The target was an SgcJ/EcaC family oxidoreductase from an unclassified Brevundimonas.

Target sequence: MFACDPATVVDQQIAAWRARDAEAFAAFYAPDAVIADFPATVTSTGREEIQTRYARNFARSPADLQLSIKTRIVSGEYVIDEEVLTAGRGQIEAVVVYRVQECLITRADMLPSQMRPRAPEAGQ

Starting minibinder and first template: MDEQFSFLSEKSQKRLLKLAKEIAKEFGDTKVYSKVSDYPETLLRNAFFQAIAEQEEDERKAQ

Computed backbone of the complex, before any changes:
């Protein structure tokens, strides 16, 4: 039984994200999970809506879009990731707070992104 | 105007707002905002990278 560790669940949904697999991605969310913009603006409700919205996100994503985790904090049911996304000459830095209950993500809160030019060293 | 986007051309800043509106409409989100930063984060991320890609294409064609 490997999927109950909160950090592992989040890593598995990131792997599905990297594969651009919306069905697999959404399966890591609870049936009634919520994705919101911090502090309380709900943007997706339920696994079906999450799948639909992320399928559309993936269809628009550039082929060279990459995600790395710069910093991770794990505290009880919570995983807090500082994500760095890059594509072309752009970079996004964002914080996501995940709550994991019973091996599924029940809530993800996105803090405001910082959008900037990509650092030259990343494009070496 | 949101200063975090000042590194983009004026044309690309206008594209970014237009893309955010288009992507929001695709999800059925019909509310229109005057500031790019007011759009949902997941939509804004897609719009940003698409605007970057379009600016880079414009720069290649202008040479």

Nothing was measured at the bench; all structures and effects on binding were computed predictions.

The first variant was Q4T+E59V. In the binder's N-terminal loop, Q4 hydrogen-bonded to the backbone of target M115, while E59 in helix 2 formed a salt bridge with target R89. The pair was predicted to be deleterious. No reliable binding pose emerged, so neither replacement could be singled out.

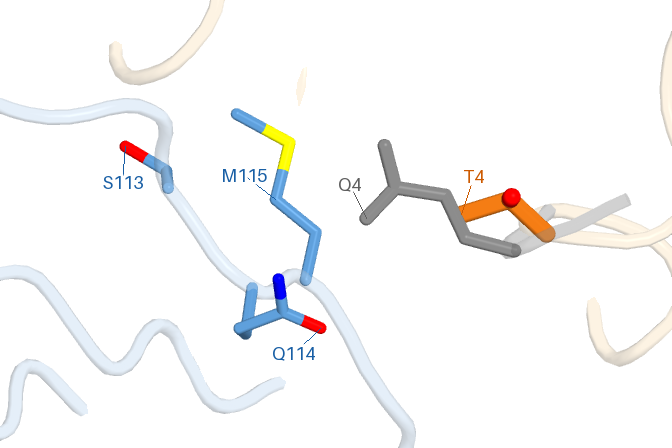
Q4T beside target S113, Q114 and M115, with the old side chain gray, the new one orange and target residues blue. Throughout, dashed lines are the polar contacts of just the one model drawn; only those that persist from model to model count as bonds in the text.

T42D changed a helix 2 residue that rested against target M110. The modelled interaction got stronger, and this variant became the template. D42 formed a salt bridge with target R53 and a hydrogen bond to target N57, suggesting a gain from engaging that target helix.

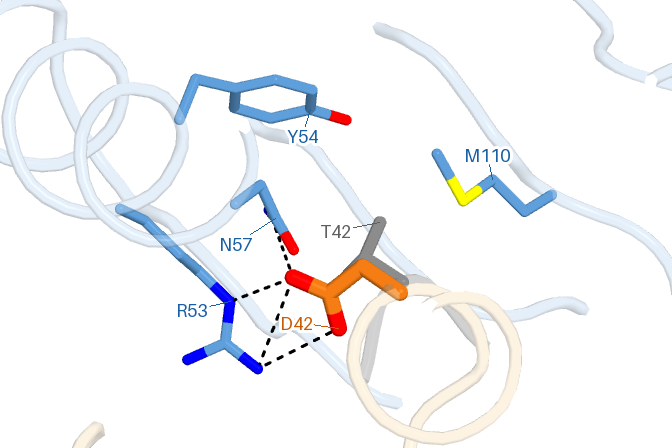
T42D with target R53, Y54, N57 and M110.

Q4F+E26D altered the glutamine bonded to target M115 and a helix 1 glutamate paired with target R60. The modelled interaction weakened. D26 kept the salt bridge, but F4 only grazed M115. The lost hydrogen bond was a plausible cause, though the shorter acid may have contributed.

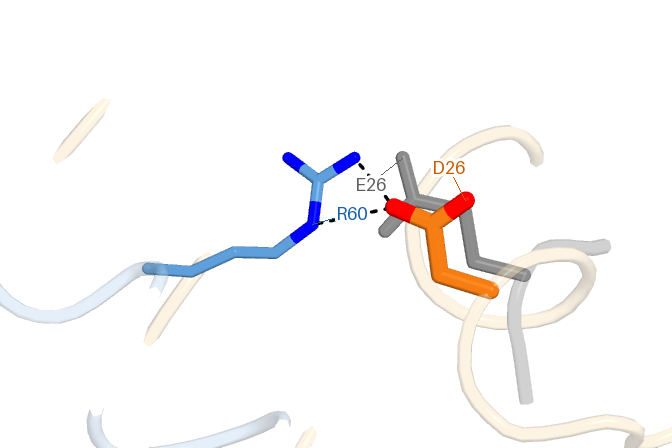
E26D beside target R60.

In P40N+Q50W, the original loop proline lay at the fringe of target D37, T43 and R53, and Q50 in helix 2 hydrogen-bonded to target R60. The variant was predicted to be strongly deleterious. Its placement was uncertain; a looser loop or a bulky ring replacing a polar contact could have been responsible.

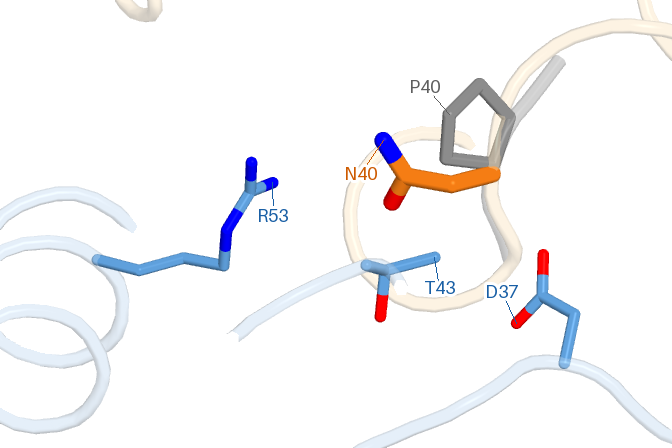
P40N near target D37, T43 and R53.

F27V+E59P replaced a helix 1 ring lying against target R53, R56 and N57, and the glutamate paired with target R89. Predicted binding weakened. V27 no longer reached N57, and both binder positions 56 and 59 lost their salt bridges to R89. Proline may also have disturbed the helix.

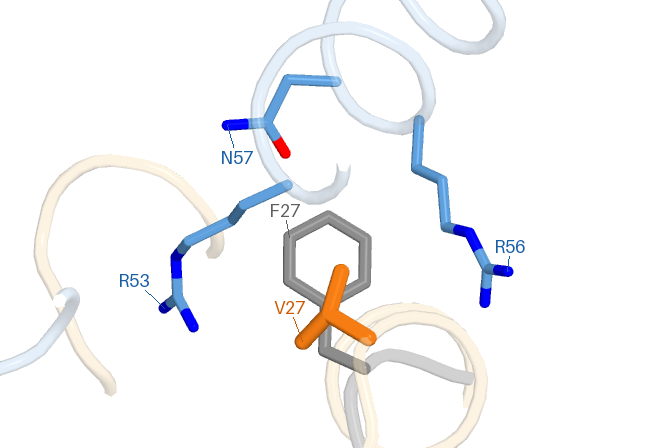
F27V with target R53, R56 and N57.

Next came F7V+R45M. The binder's loop residue F7 touched target R116 and P117, while its helix 2 residue R45 paired with target E83, hydrogen-bonded to S113 and contacted L85 and I92. The combination was predicted to be neutral and was not kept. V7 met target R89 and P117, and M45 met target I92 and M110, so nonpolar packing may have offset the lost polar bonds.

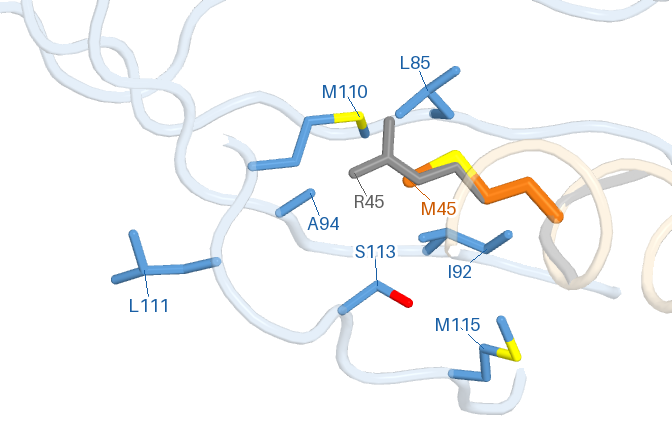
R45M among target L85, I92, M110 and S113.

D42Q+F48L changed the aspartate bonded to target R53 and N57, and a helix 2 ring seated on target G90, I92 and M115. The modelled interaction became much weaker. With no dependable pose, contacts could not show which replacement mattered.

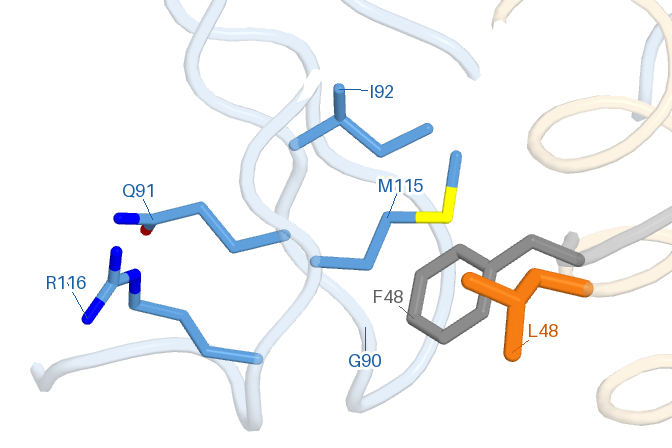
F48L, overlaid on the template's pose, with target G90, I92 and M115.

R45G+I52V shortened two helix 2 side chains: the arginine contacting target E83, L85, I92 and S113, and an isoleucine against the target's G88–G90 loop. It was predicted to be beneficial and became the template. G45 only brushed target I92 and M115, V52 retained target R89 and G90, and binder D42 gained contact with target M110. Less bulk perhaps let the helix settle better, although neither replacement was tested alone.

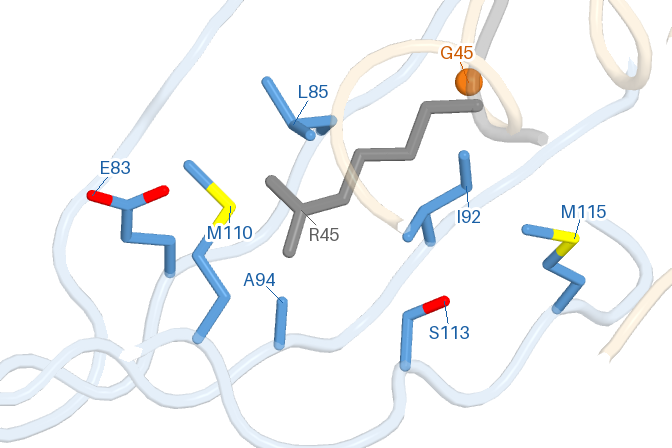
R45G with target E83, L85, I92 and S113.

F48W enlarged the ring that now lay across target G90, Q91, I92 and M115. The replacement was predicted to be deleterious. W48 reached target R116 but left G90 and Q91, and binder Q4 and F7 each lost a contact. The larger ring probably displaced its neighbours.

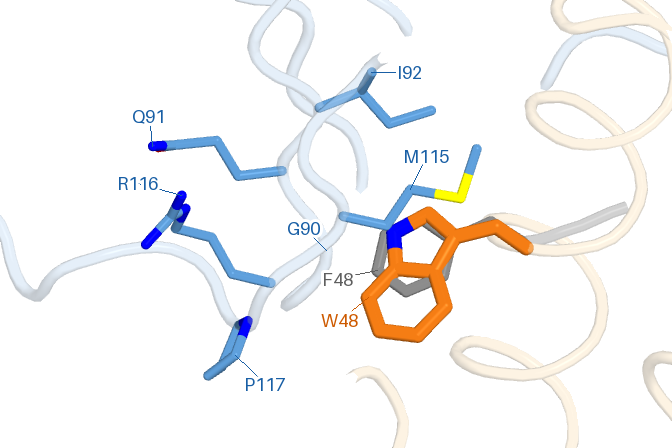
F48W with target G90, Q91, I92, M115 and R116.

E41M+D42E changed adjacent acids in helix 2. E41 lay against target D37, M110 and P112 and hydrogen-bonded to S113; D42 engaged target R53, N57 and M110. Predicted binding weakened greatly. M41 kept a backbone bond to D37 but lost the S113 bonds, which its nonpolar side chain could not replace. E42 still paired with R53 but bonded to target T43 instead of N57. Either change could have been costly.

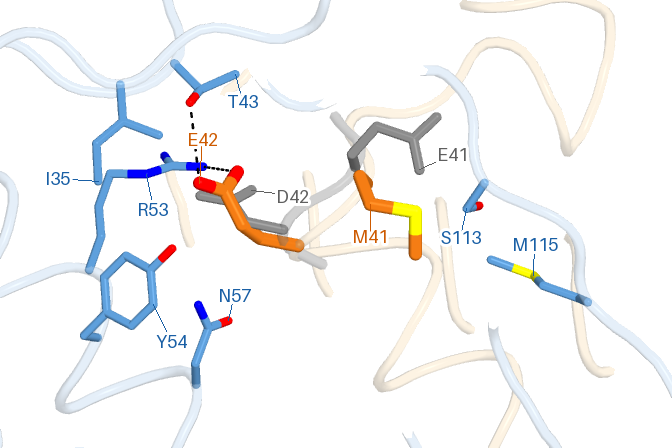
E41M+D42E with target T43, R53, N57 and S113.

E26D+F48I replaced the glutamate paired with target R60 and the ring spanning target G90–I92 and M115. The modelled interaction got far weaker. The salt bridge survived, but I48 lost G90 and Q91, and binder L44 came away from M115. A branched side chain apparently covered this surface less well than a flat ring, though a cost from D26 remained possible.

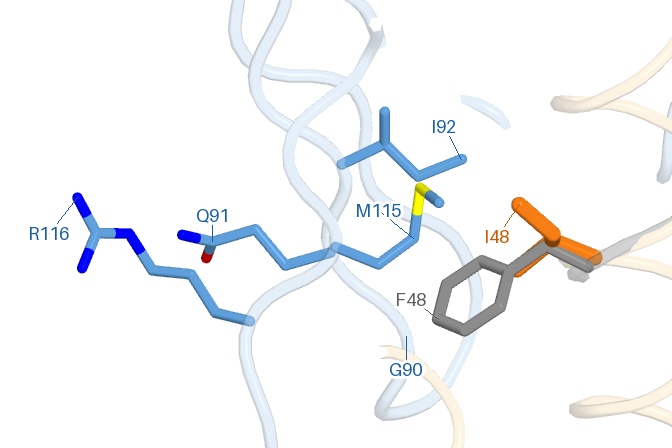
F48I with target G90, Q91, I92 and M115.

I23W+F48S changed that same ring along with a helix 1 isoleucine touching target R60. It was predicted to be highly deleterious. W23 still met R60, whereas S48 retained only target M115. Lost nonpolar coverage was a likely cause, consistent with the other replacements at binder position 48.

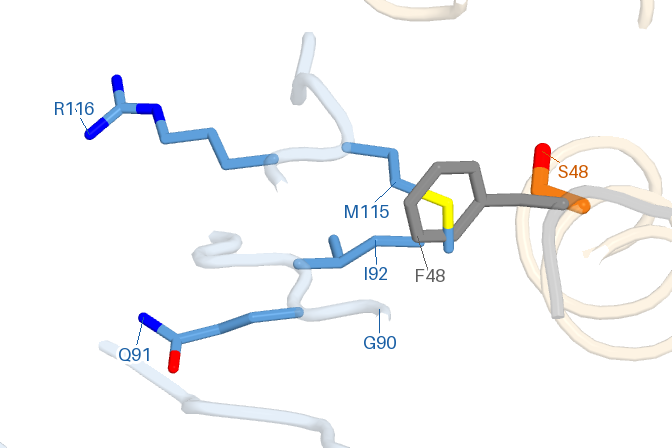
F48S with target G90, Q91, I92 and M115.

In F7H+I23V, the original residues contacted target R116 and P117, and target R60, respectively. The modelled interaction weakened sharply. Both new residues kept those partners, although binder N46 lost a hydrogen bond to target S61. The contacts did little to explain so large an effect.

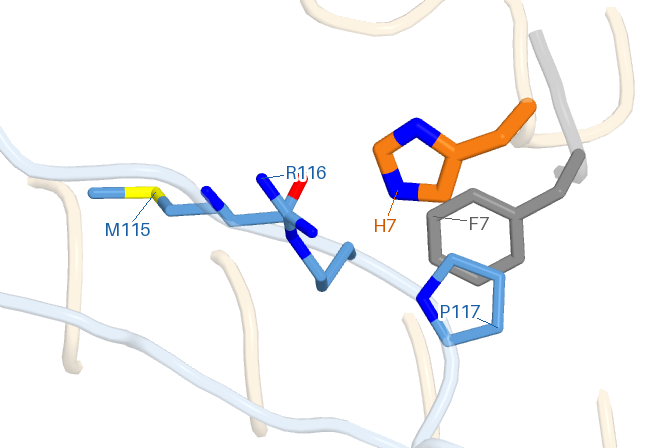
F7H beside target M115, R116 and P117.

L44F replaced a helix 2 leucine resting on target M115. The change was predicted to be strongly deleterious. F44 still touched M115, while binder D42 lost its packing against target R53. The ring may have shifted the helix, but the contacts gave no clear explanation.

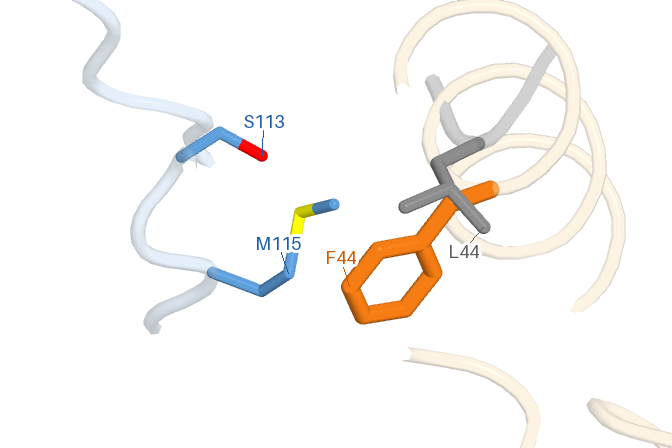
L44F beside target S113 and M115.

K18E+D42I changed a helix 1 lysine with no lasting target contact and the aspartate engaging target R53, N57 and M110. The modelled interaction got stronger, making this the template. I42 gave up the salt bridge, lay against target Y54 and kept a backbone bond to N57, while E18 found no steady partner. Nonpolar packing may have outweighed the lost charge pair, though E18 could also have helped through long-range attraction to the target's arginines.

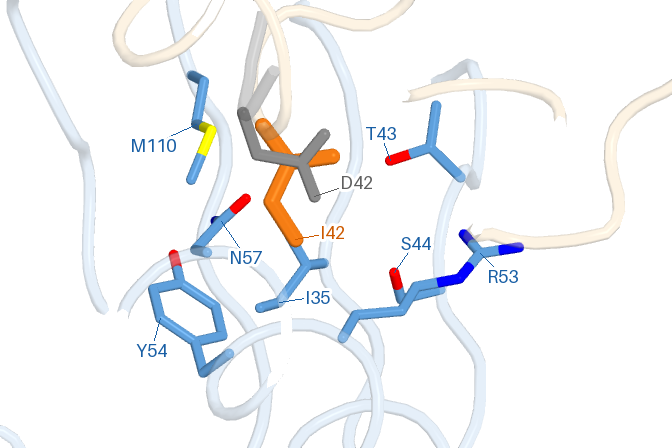
D42I with target R53, Y54, N57 and M110.

L43V shortened a helix 2 residue that only skimmed target N57. It was predicted to be deleterious. V43 made no stable target contact, and binder I42 lost its backbone bond to N57. Valine, a poorer helix former, may have altered the local geometry.

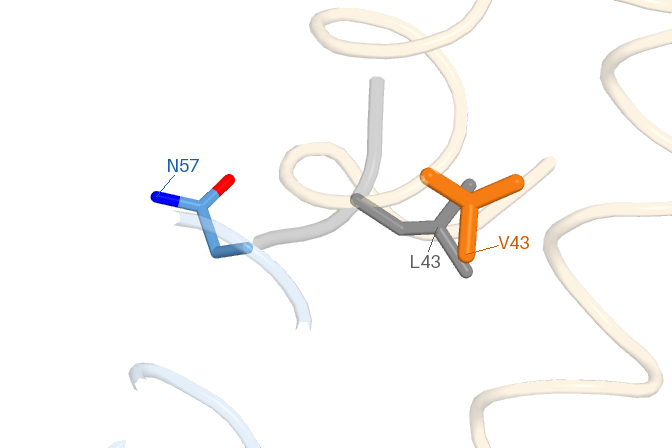
L43V near target N57.

F49Y added a hydroxyl to a helix 2 ring enclosed by target P62, L65, L85–A87 and G90–I92. Predicted binding became much weaker. Y49 kept most of these contacts and hydrogen-bonded to the backbones of target L85 and I92. Those bonds probably failed to repay the cost of burying a polar group in a snug, largely nonpolar pocket.

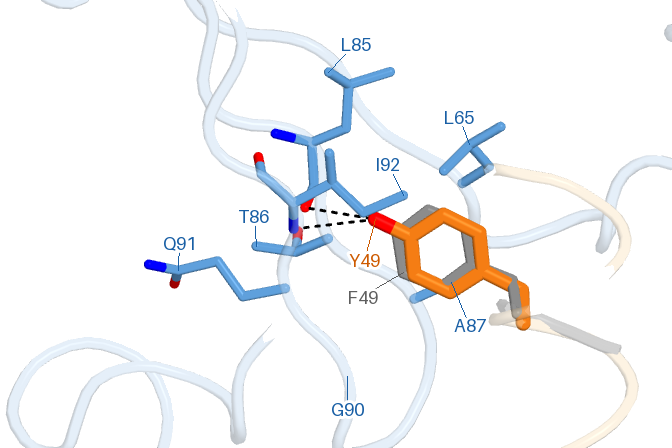
F49Y among target L65, L85, A87 and I92.

L19Y+E41N replaced a helix 1 leucine in marginal contact with target R60 and the glutamate against target D37, M110, P112 and S113. The variant was predicted to be highly deleterious. Y19 had no steady partner. N41 hydrogen-bonded to target D37, L111 and S113 but lost M110 and P112, suggesting that glutamate's length mattered as well as its polarity.

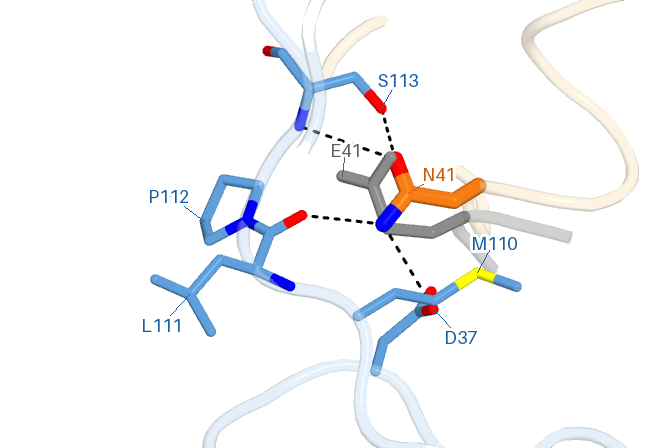
E41N with target D37, M110, L111, P112 and S113.

The best design overall carried K18E+T42I+R45G+I52V, and its modelled interaction was far stronger than that of the starting binder.

Final sequence: MDEQFSFLSEKSQKRLLELAKEIAKEFGDTKVYSKVSDYPEILLGNAFFQAVAEQEEDERKAQ

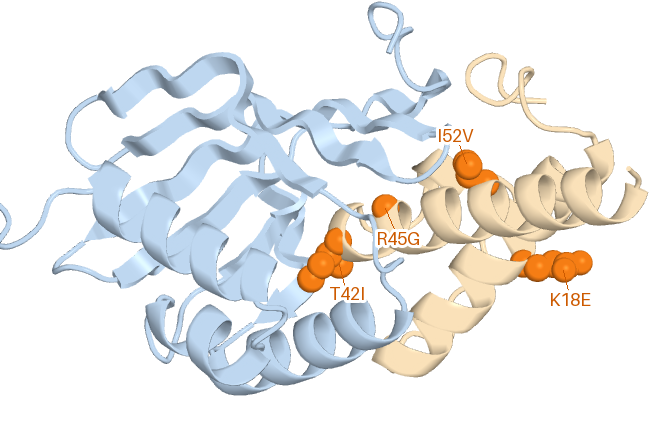
The final complex, with the target pale blue, the binder pale orange and side chains that differ from the start as orange spheres.

For this target, the predictions favored an interface carried by binder helix 2: phenylalanine at 49 in the nonpolar pocket, phenylalanine at 48 across target G90–I92 and M115, leucine at 44, and glutamate at 41 reaching target S113. At binder position 42, aspartate improved on threonine, and isoleucine against target Y54 did better still when accompanied by E18. Small residues at binder positions 45 and 52 were favored as a pair. Around this core, the best design kept Q4, F7, I23 and F27, along with acids facing target R60 and R89, although the evidence for these came from paired replacements.

The predictions argued against resizing binder F48, adding a hydroxyl at 49, placing a ring at 44 or using valine at 43. On the whole, they favored well-fitted side chains over simply adding hydrogen bonds or salt bridges.